The target was a putative zinc- or iron-chelating domain-containing protein from Verrucomicrobium sp. GAS474, possibly a single domain of it. The site was a helical surface mixing leucines with polar and charged side chains, and the binder was a nanobody.

Target sequence: MAAVGRLRASMSPAAFDELIGEAARLYRQYLDLLQSVAPGAPRGRLLHRLMDQEVAEAAHVPVSCRKGCAGCCHYEVEVTSDEGALLGEIVQRGYPIDRERLARLAARERRDPEWLKLAISENRCVFLGEDRACGIYENRPASCRKHLVTSPAALCTLVGESVIPVPLLSAEILMTAALNIEGTGCASLPKMVQAAMRDDEGKVEDR

Starting nanobody: QVQLQESGGGLVQPGGSLRLSCAASGTDRPIDGMGWYRQAPGKERELVASILSRGHTYYAESVEGRFTISRDNVKNTLYLQMNSLKPEDTAMYYCRDFDTGSWGQGTQVTVSS

Predicted starting complex, target first:
């Protein structure tokens, strides 16, 4: 892929081979660790704690991300099925959700062009609070946790502009391992939330 | 073919301490990513603590602040220091090598007066 080719071109063959070997070893460790924990919410919690540790490796980088910028809270966010179970717990506890907008967002096919409009009000995450802070901060998806930029925050909302992400190879390896667990699904956050709400309504109907 | 042998379990009073060891053999590489798990009677095996090749550690919420995972790459041994032990810590404790997925045979920890 283009990112791997750029890395290969930027270093000696020996350094590149060592990097790839280290990446493969870390991938196996993450894959095995995640597989050793029960699927669903327990595995989602482990994924989030591991991701926070990887993101902490970049604590010295002067990122532009701060409370209130919220540009990335308008992106197409995909979550694992384990993370979906965590979102289900939040919804089942009664977190307020705009159900009509949720239904419209959940109906989108993957890579729907509307996501590319970025910070339009329709794209707003169903968990983004009025204070422009995530209402489920302690349960943010892994992809949200690893999204850090050094470019000006305003660029995250501008069509046709390029952000400068913090390169977190170990965080990407962790995310890849989480997605490669046998039986793990992946879908947009709205789809996962909608599914969790339909399951909850089914349980109520059964009573 | 890594082989893992736990030791250091035993009977201890509440508030006491134990140090578990997991000796790794049958491999030329140093121990790297490993974890401690436990299984109480009637419960599923759960992750207690882990340490990865980068030195990152994880602790289950129930043991955070009381347990410390560490490793000695010279002795090829993983440790779990368990302080302020509670009756609910009673379980069979296992180590696991994350590269191979191998488990040890386990060591019993019993916290009782």
């Amino acid at each position: 892929m283009a990112a791997v080719g750029r890395l290969r071109a930027s270093m000696s063959p020996a350094a590149f081979d060592e990097l790839i070997g280290e990446a493969a070893r870390l991938y196996r460790q993450y894959l095995d660790l995640l597989q050793s924990v029960a699927p669903g919410a327990p595995r989602g919690r482990l994924l989030h704690r591991l991701m926070d540790q990887e993101v902490a490796e970049a604590a010295h980088v002067p990122v532009s991300c701060r409370k209130g910028c919220a540009g990335c809270c308008h992106y197409e966010v995909e979550v694992t099925s384990d993370e979906g179970a965590l979102l289900g717990e939040i919804v089942q506890r009664g977190y307020p959700i705009d159900r009509e907008r949720l239904a419209r967002l959940a109906a989108r096919e993957r890579r729907d062009p509307e996501w590319l409009k970025l910070a339009i009000s329709e794209n707003r995450c169903v968990f983004l609070g009025e204070d422009r802070a995530c209402g489920i901060y302690e349960n943010r998806p892994a992809s949200c946790r690893k999204h850090l930029v050094t470019s000006p925050a305003a660029l995250c909302t501008l069509v046709g502009e390029s952000v400068i992400p913090v390169p977190l190879l170990s965080a990407e390896i962790l995310m890849t391992a989480a997605l490669n667990i046998e039986g793990t699904g992946c879908a947009s956050l709205p789809k996962m939330v909608q599914a969790a709400m339909r399951d909850d309504e089914g349980k109520v109907e059964d009573r | 073919q890594v082989q893992l042998q736990e030791s250091g379990g035993g009977l201890v009073q509440p508030g006491g301490s134990l140090r578990l060891s997991c000796a790794a053999s049958g491999t030329d590489r140093p121990i790297d990513g490993m974890g401690w798990y436990r299984q109480a009677p009637g419960k599923e095996r759960e992750l207690v603590a882990s340490i990865l090749s980068r030195g990152h550690t994880y602790y289950a919420e129930s043991v955070e602040g009381r347990f410390t995972i560490s490793r000695d790459n010279v002795k090829n041994t993983l440790y779990l220091q368990m302080n302020s032990l509670k009756p609910e810590d009673t379980a069979m404790y296992y180590c696991r090598d994350f590269d191979t997925g191998s488990w040890g045979q386990g060591t019993q920890v019993t916290v009782s007066s």

The nanobody's CDR2 lay against the target's Leu26, Tyr30, Leu33 and the stretch from Leu46 to Glu57, while CDR3 met Arg28 to Leu33. Numbering is sequential along each chain and follows no antibody scheme. All structures, and every gain, loss or tie in binding, were computed rather than measured.

## Trial 1: L52N

The binder's Leu52, in CDR2, packed against the target's Tyr30. With L52N, predicted binding worsened sharply, and the starting design remained the running best. The variant had no reliable pose, but a polar amide was probably a poor match for this largely nonpolar patch.

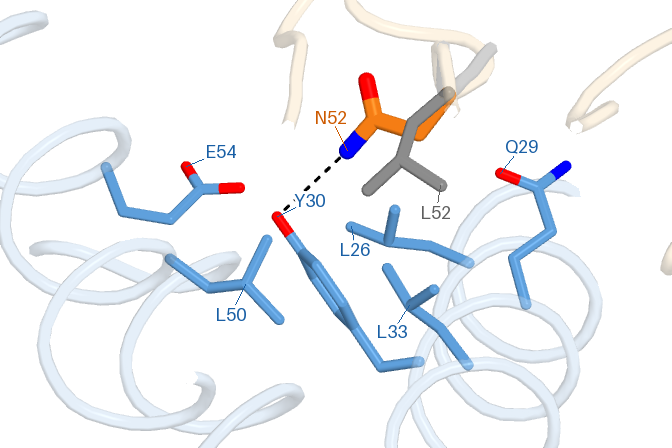
L52N near the target's Leu26, Tyr30 and Leu33, with the old side chain gray, the new one orange and target residues blue. In every panel, a dashed line is a polar contact in that particular model; the description keeps to bonds found in a majority of the models.

## Trial 2: G101P

The binder's Gly101, in CDR3, only grazed the target's Asp32. Under G101P, affinity was expected to decrease, and the edit was dropped. No dependable pose emerged. So marginal a contact explained little, though proline may have restricted a backbone that needed glycine's freedom.

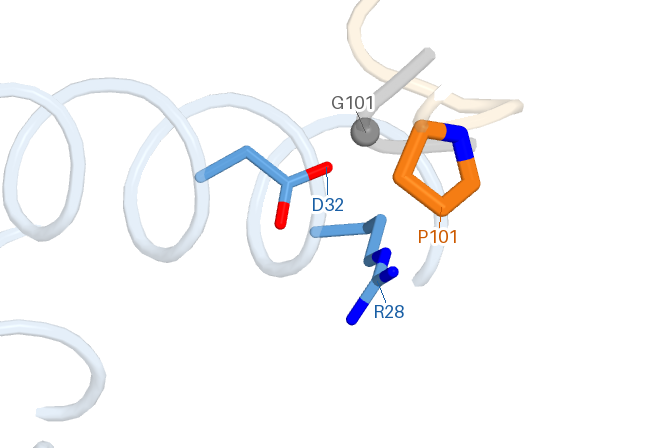
G101P with the target's Arg28 and Asp32.

## Trial 3: F98E

The binder's Phe98, in CDR3, rested on the target's Gln29, Asp32 and Leu33. Compared with the running best, F98E produced far looser predicted binding and was discarded. The complex could not be modelled with confidence. Glutamate presumably gave up nonpolar packing while bringing a negative charge near the target's Asp32.

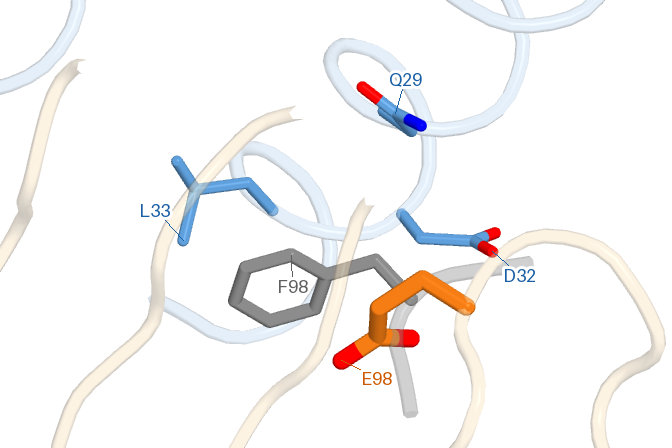
F98E with the target's Gln29, Asp32 and Leu33.

## Trial 4: S53A

The binder's Ser53, in CDR2, hydrogen-bonded to the target's Gln29 through both backbone and side chain. The S53A variant's modelled interaction gained strength, making it the running best. Ala53 kept only the backbone bond. The hydroxyl may not have repaid the cost of shedding its water, leaving a small methyl group the better fit.

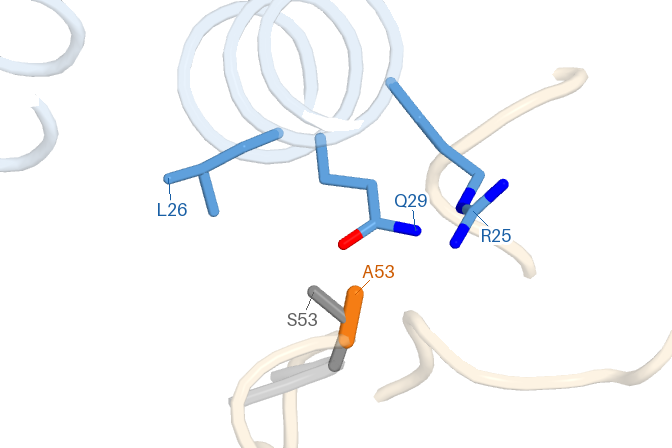
S53A with the target's Arg25, Leu26 and Gln29.

## Trial 5: H56L/Y58L

In the binder's CDR2, His56 packed against and hydrogen-bonded to the target's Glu54 and Glu57, while Tyr58 lay on Leu46 and Arg49. With H56L/Y58L, predicted binding improved, and both edits were carried forward.

Leu56 retained only packing on Glu57, and Leu58 added the target's Leu50 and Gln53 to the tyrosine's partners. The binder's Arg54 lost touch with the target's Ser170. Broader nonpolar packing may have outweighed the lost hydrogen bonds, but neither edit was tried alone, so the credit could not be divided.

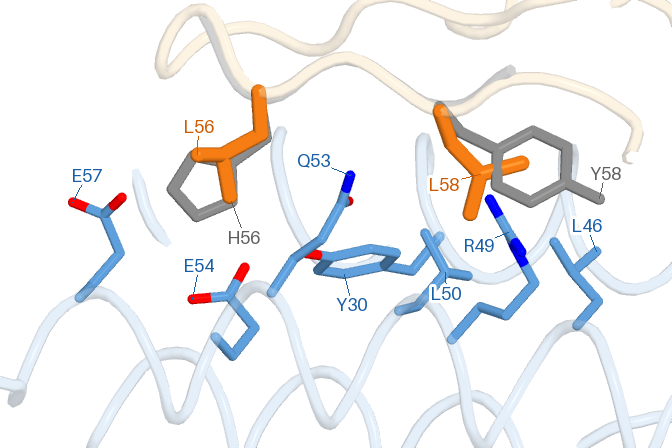
H56L/Y58L with the target's Leu46, Arg49, Leu50, Gln53, Glu54 and Glu57.

## Trial 6: S50F

The binder's Ser50, in CDR2, sat against the target's Leu33. With S50F, affinity was expected to fall steeply, and the edit was set aside. There was no trustworthy pose. Although phenylalanine suits leucine chemically, the ring probably needed more room than serine had occupied.

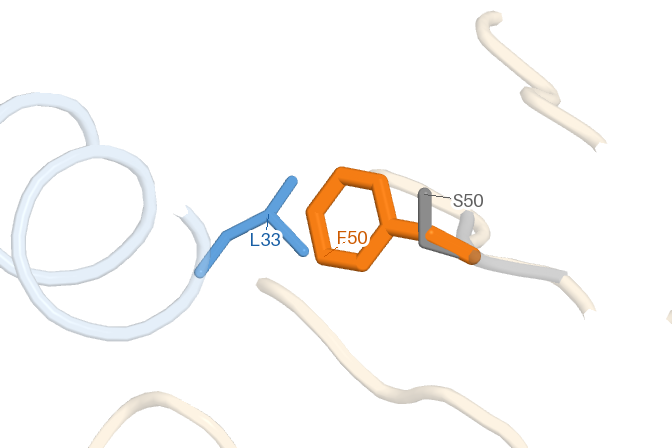
S50F laid onto the earlier design's pose, beside the target's Leu33.

## Trial 7: L52V

The binder's Leu52 still packed on the target's Tyr30. L52V produced much tighter predicted binding and joined the running best. Val52 touched the target's Leu26 as well as Tyr30. Nearby, the binder's Arg54 regained the target's Ser170, and its Leu56 reached Glu54. Taken with L52N, this suggested that the position needed nonpolar character, and that a shorter side chain let the loop settle closer.

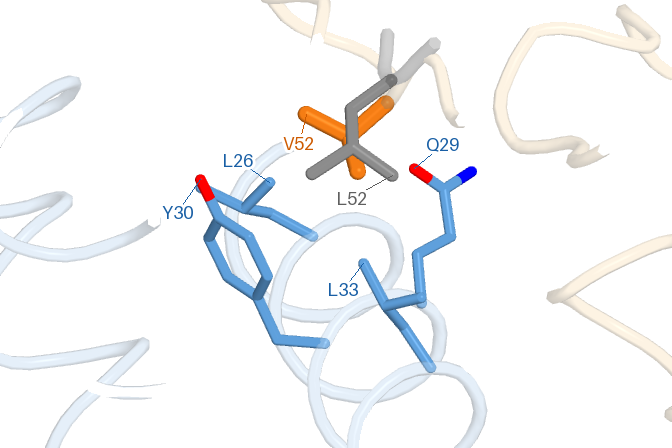
L52V with the target's Leu26, Gln29, Tyr30 and Leu33.

## Trial 8: F98Q

F98Q replaced the binder's ring lying over the target's Gln29, Asp32 and Leu33. The variant's computed interaction lost a great deal of strength against the running best, so phenylalanine stayed.

Gln98 touched the same residues, but the binder's Leu47 and Val52 came away from the target's Leu46 and Tyr30, respectively, and its Arg54 lost a hydrogen bond to Ser170. Since a neutral amide also fared badly, polarity seemed to be a problem here even without charge.

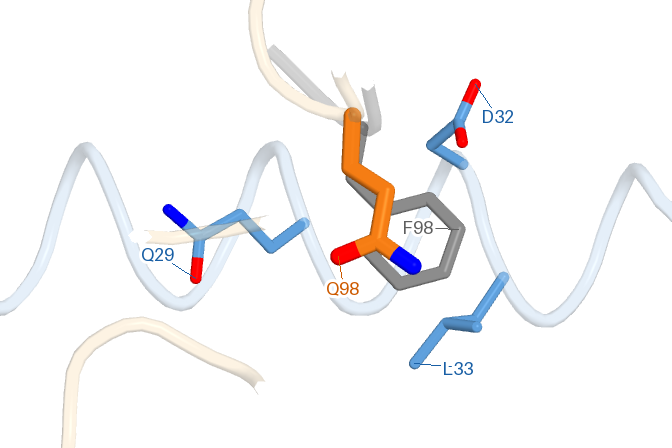
F98Q with the target's Gln29, Asp32 and Leu33.

## Trial 9: D97G

The binder's Asp97, in CDR3, made only glancing contact with the target's Asp32. With D97G, predicted binding worsened, and the edit was not kept. Gly97 was just as peripheral, so the contacts offered no explanation. Glycine may have loosened the loop that presented Phe98.

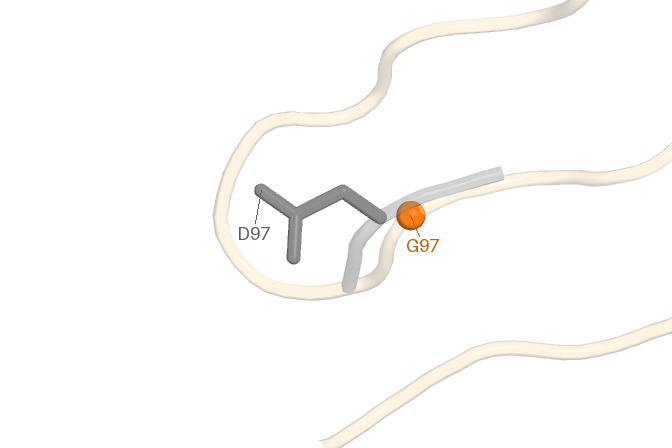
D97G, with no target residue close enough to be drawn.

## Trial 10: D32N/D99G

The binder's Asp32, in CDR1, formed a salt bridge with the target's Arg25, and its Asp99, in CDR3, formed one with Arg28. Both hydrogen-bonded to the target's Gln29, on which Asp99 also packed. Under D32N/D99G, affinity was expected to drop greatly, and the running best stood.

No convincing pose was found. Removing the charges that faced the arginines was the likely cause, though the share of each edit was unknown.

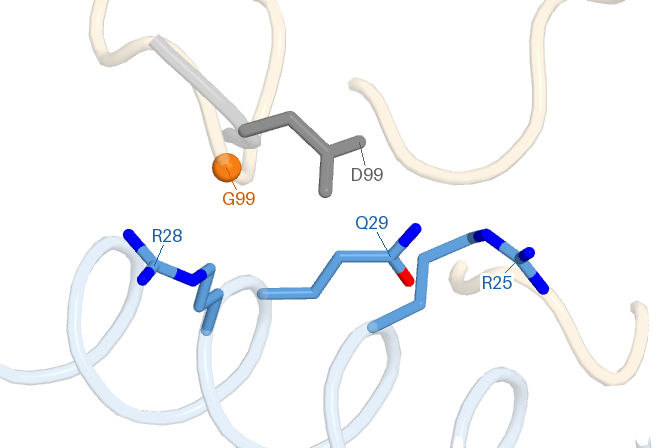
D99G with the target's Arg25, Arg28 and Gln29.

## Trial 11: F98Y

F98Y added a hydroxyl to the binder's ring against the target's Gln29, Asp32 and Leu33. It produced roughly equivalent predicted binding and was not adopted. Tyr98 kept the same partners, suggesting that the ring preserved the packing and the hydroxyl added little.

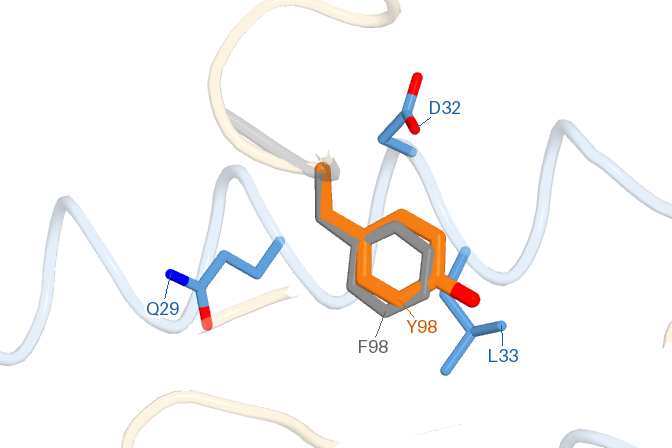
F98Y with the target's Gln29, Asp32 and Leu33.

## Trial 12: F98L

F98L put an aliphatic side chain where the binder's phenylalanine met the target's Gln29, Asp32 and Leu33. The modelled interaction kept about the strength of the running best, which was retained. Leu98 covered the same patch, and the binder's Asp32 gained packing on the target's Arg25. Nonpolar bulk apparently mattered more than aromaticity.

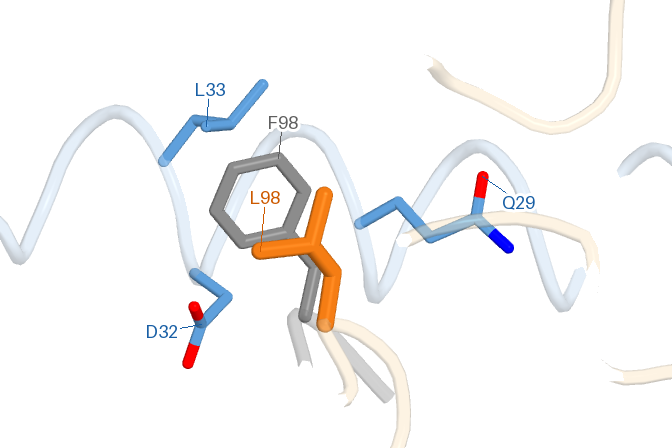
F98L with the target's Gln29, Asp32 and Leu33.

## Trial 13: S50L/Y59N

In the binder's CDR2, Ser50 touched the target's Leu33, and the backbone of Tyr59 hydrogen-bonded to Arg49. With S50L/Y59N, predicted binding worsened greatly, and neither edit was kept. The pose was too uncertain to interpret. Crowding at position 50 would agree with S50F, but Y59N could also have contributed.

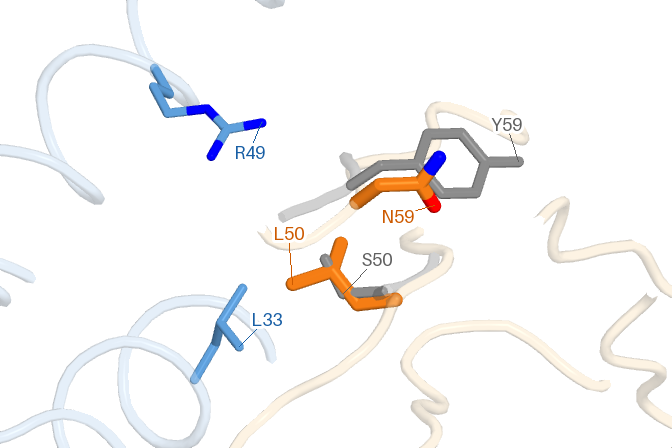
S50L/Y59N with the target's Leu33 and Arg49.

## Trial 14: F98G

F98G removed the binder side chain covering the target's Gln29, Asp32 and Leu33. Affinity was expected to decrease sharply, and the edit was discarded.

Gly98 merely brushed the target's Asp32. The binder's Asp99 stopped packing on Gln29, and the target's Leu26 lost the binder's Arg54 while gaining its Ala53. Leaving Leu33 less covered probably accounted for much of the loss.

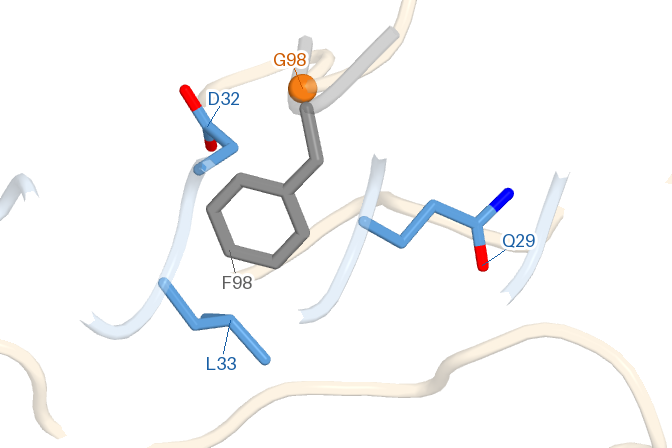
F98G with the target's Gln29, Asp32 and Leu33.

## Trial 15: A53L

The binder's Ala53 held the target's Gln29 through a backbone hydrogen bond. Compared with the running best, A53L produced far looser predicted binding and was dropped.

Leu53 kept that bond and reached the target's Glu22 and Arg25, but the binder's Leu47 lost the target's Leu46. A bulky nonpolar group among charged residues may have shifted the binder, so added contacts did not mean a better fit.

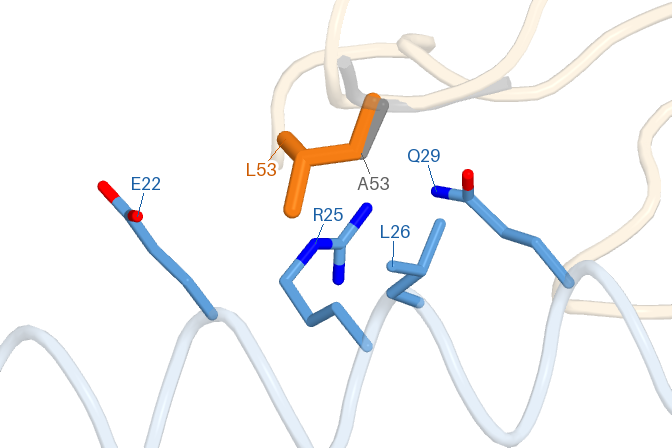
A53L with the target's Glu22, Arg25, Leu26 and Gln29.

## The overall best

The best design came from trial 7 and carried L52V/S53A/H56L/Y58L. Its modelled interface was confident, and it was predicted to bind far better than the start.

Final nanobody: QVQLQESGGGLVQPGGSLRLSCAASGTDRPIDGMGWYRQAPGKERELVASIVARGLTLYAESVEGRFTISRDNVKNTLYLQMNSLKPEDTAMYYCRDFDTGSWGQGTQVTVSS

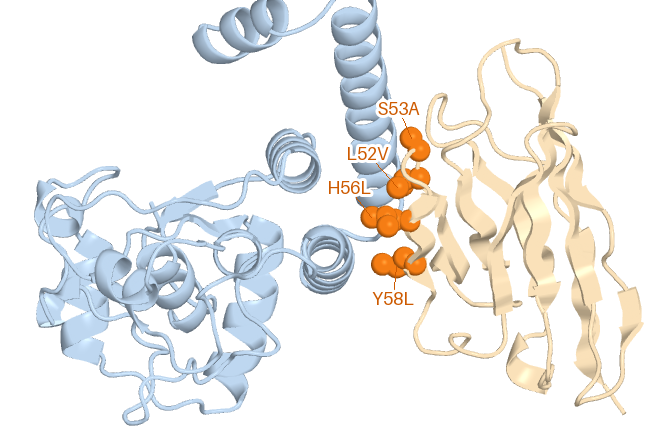
The whole final complex, with the target pale blue, the binder pale orange and the side chains that differ from the start as orange spheres.

## What this target wanted

The predictions favored a close-fitting nonpolar center. On the binder, that meant valine at 52 against the target's Leu26 and Tyr30, and phenylalanine, tyrosine or leucine at 98 over Leu33. Small residues suited binder positions 50 and 53, serine and alanine respectively. Leucines at 56 and 58, along the target's Arg49 to Glu57 stretch, were favored as a pair.

Charge pairs surrounded this center. The binder's Asp32 and Asp99, tested only together, appeared worth keeping opposite the target's Arg25 and Arg28. Other salt bridges persisted but were never tested: binder Arg54 with target Glu54 and Glu57, binder Glu64 with target Arg49, and binder Arg96 with target Asp32.

The predictions disfavored asparagine at binder position 52, glutamate, glutamine or glycine at 98, and bulk at 50 or 53. They also went against glycine at 97 and proline at 101, where CDR3 shape may have mattered more than direct contact.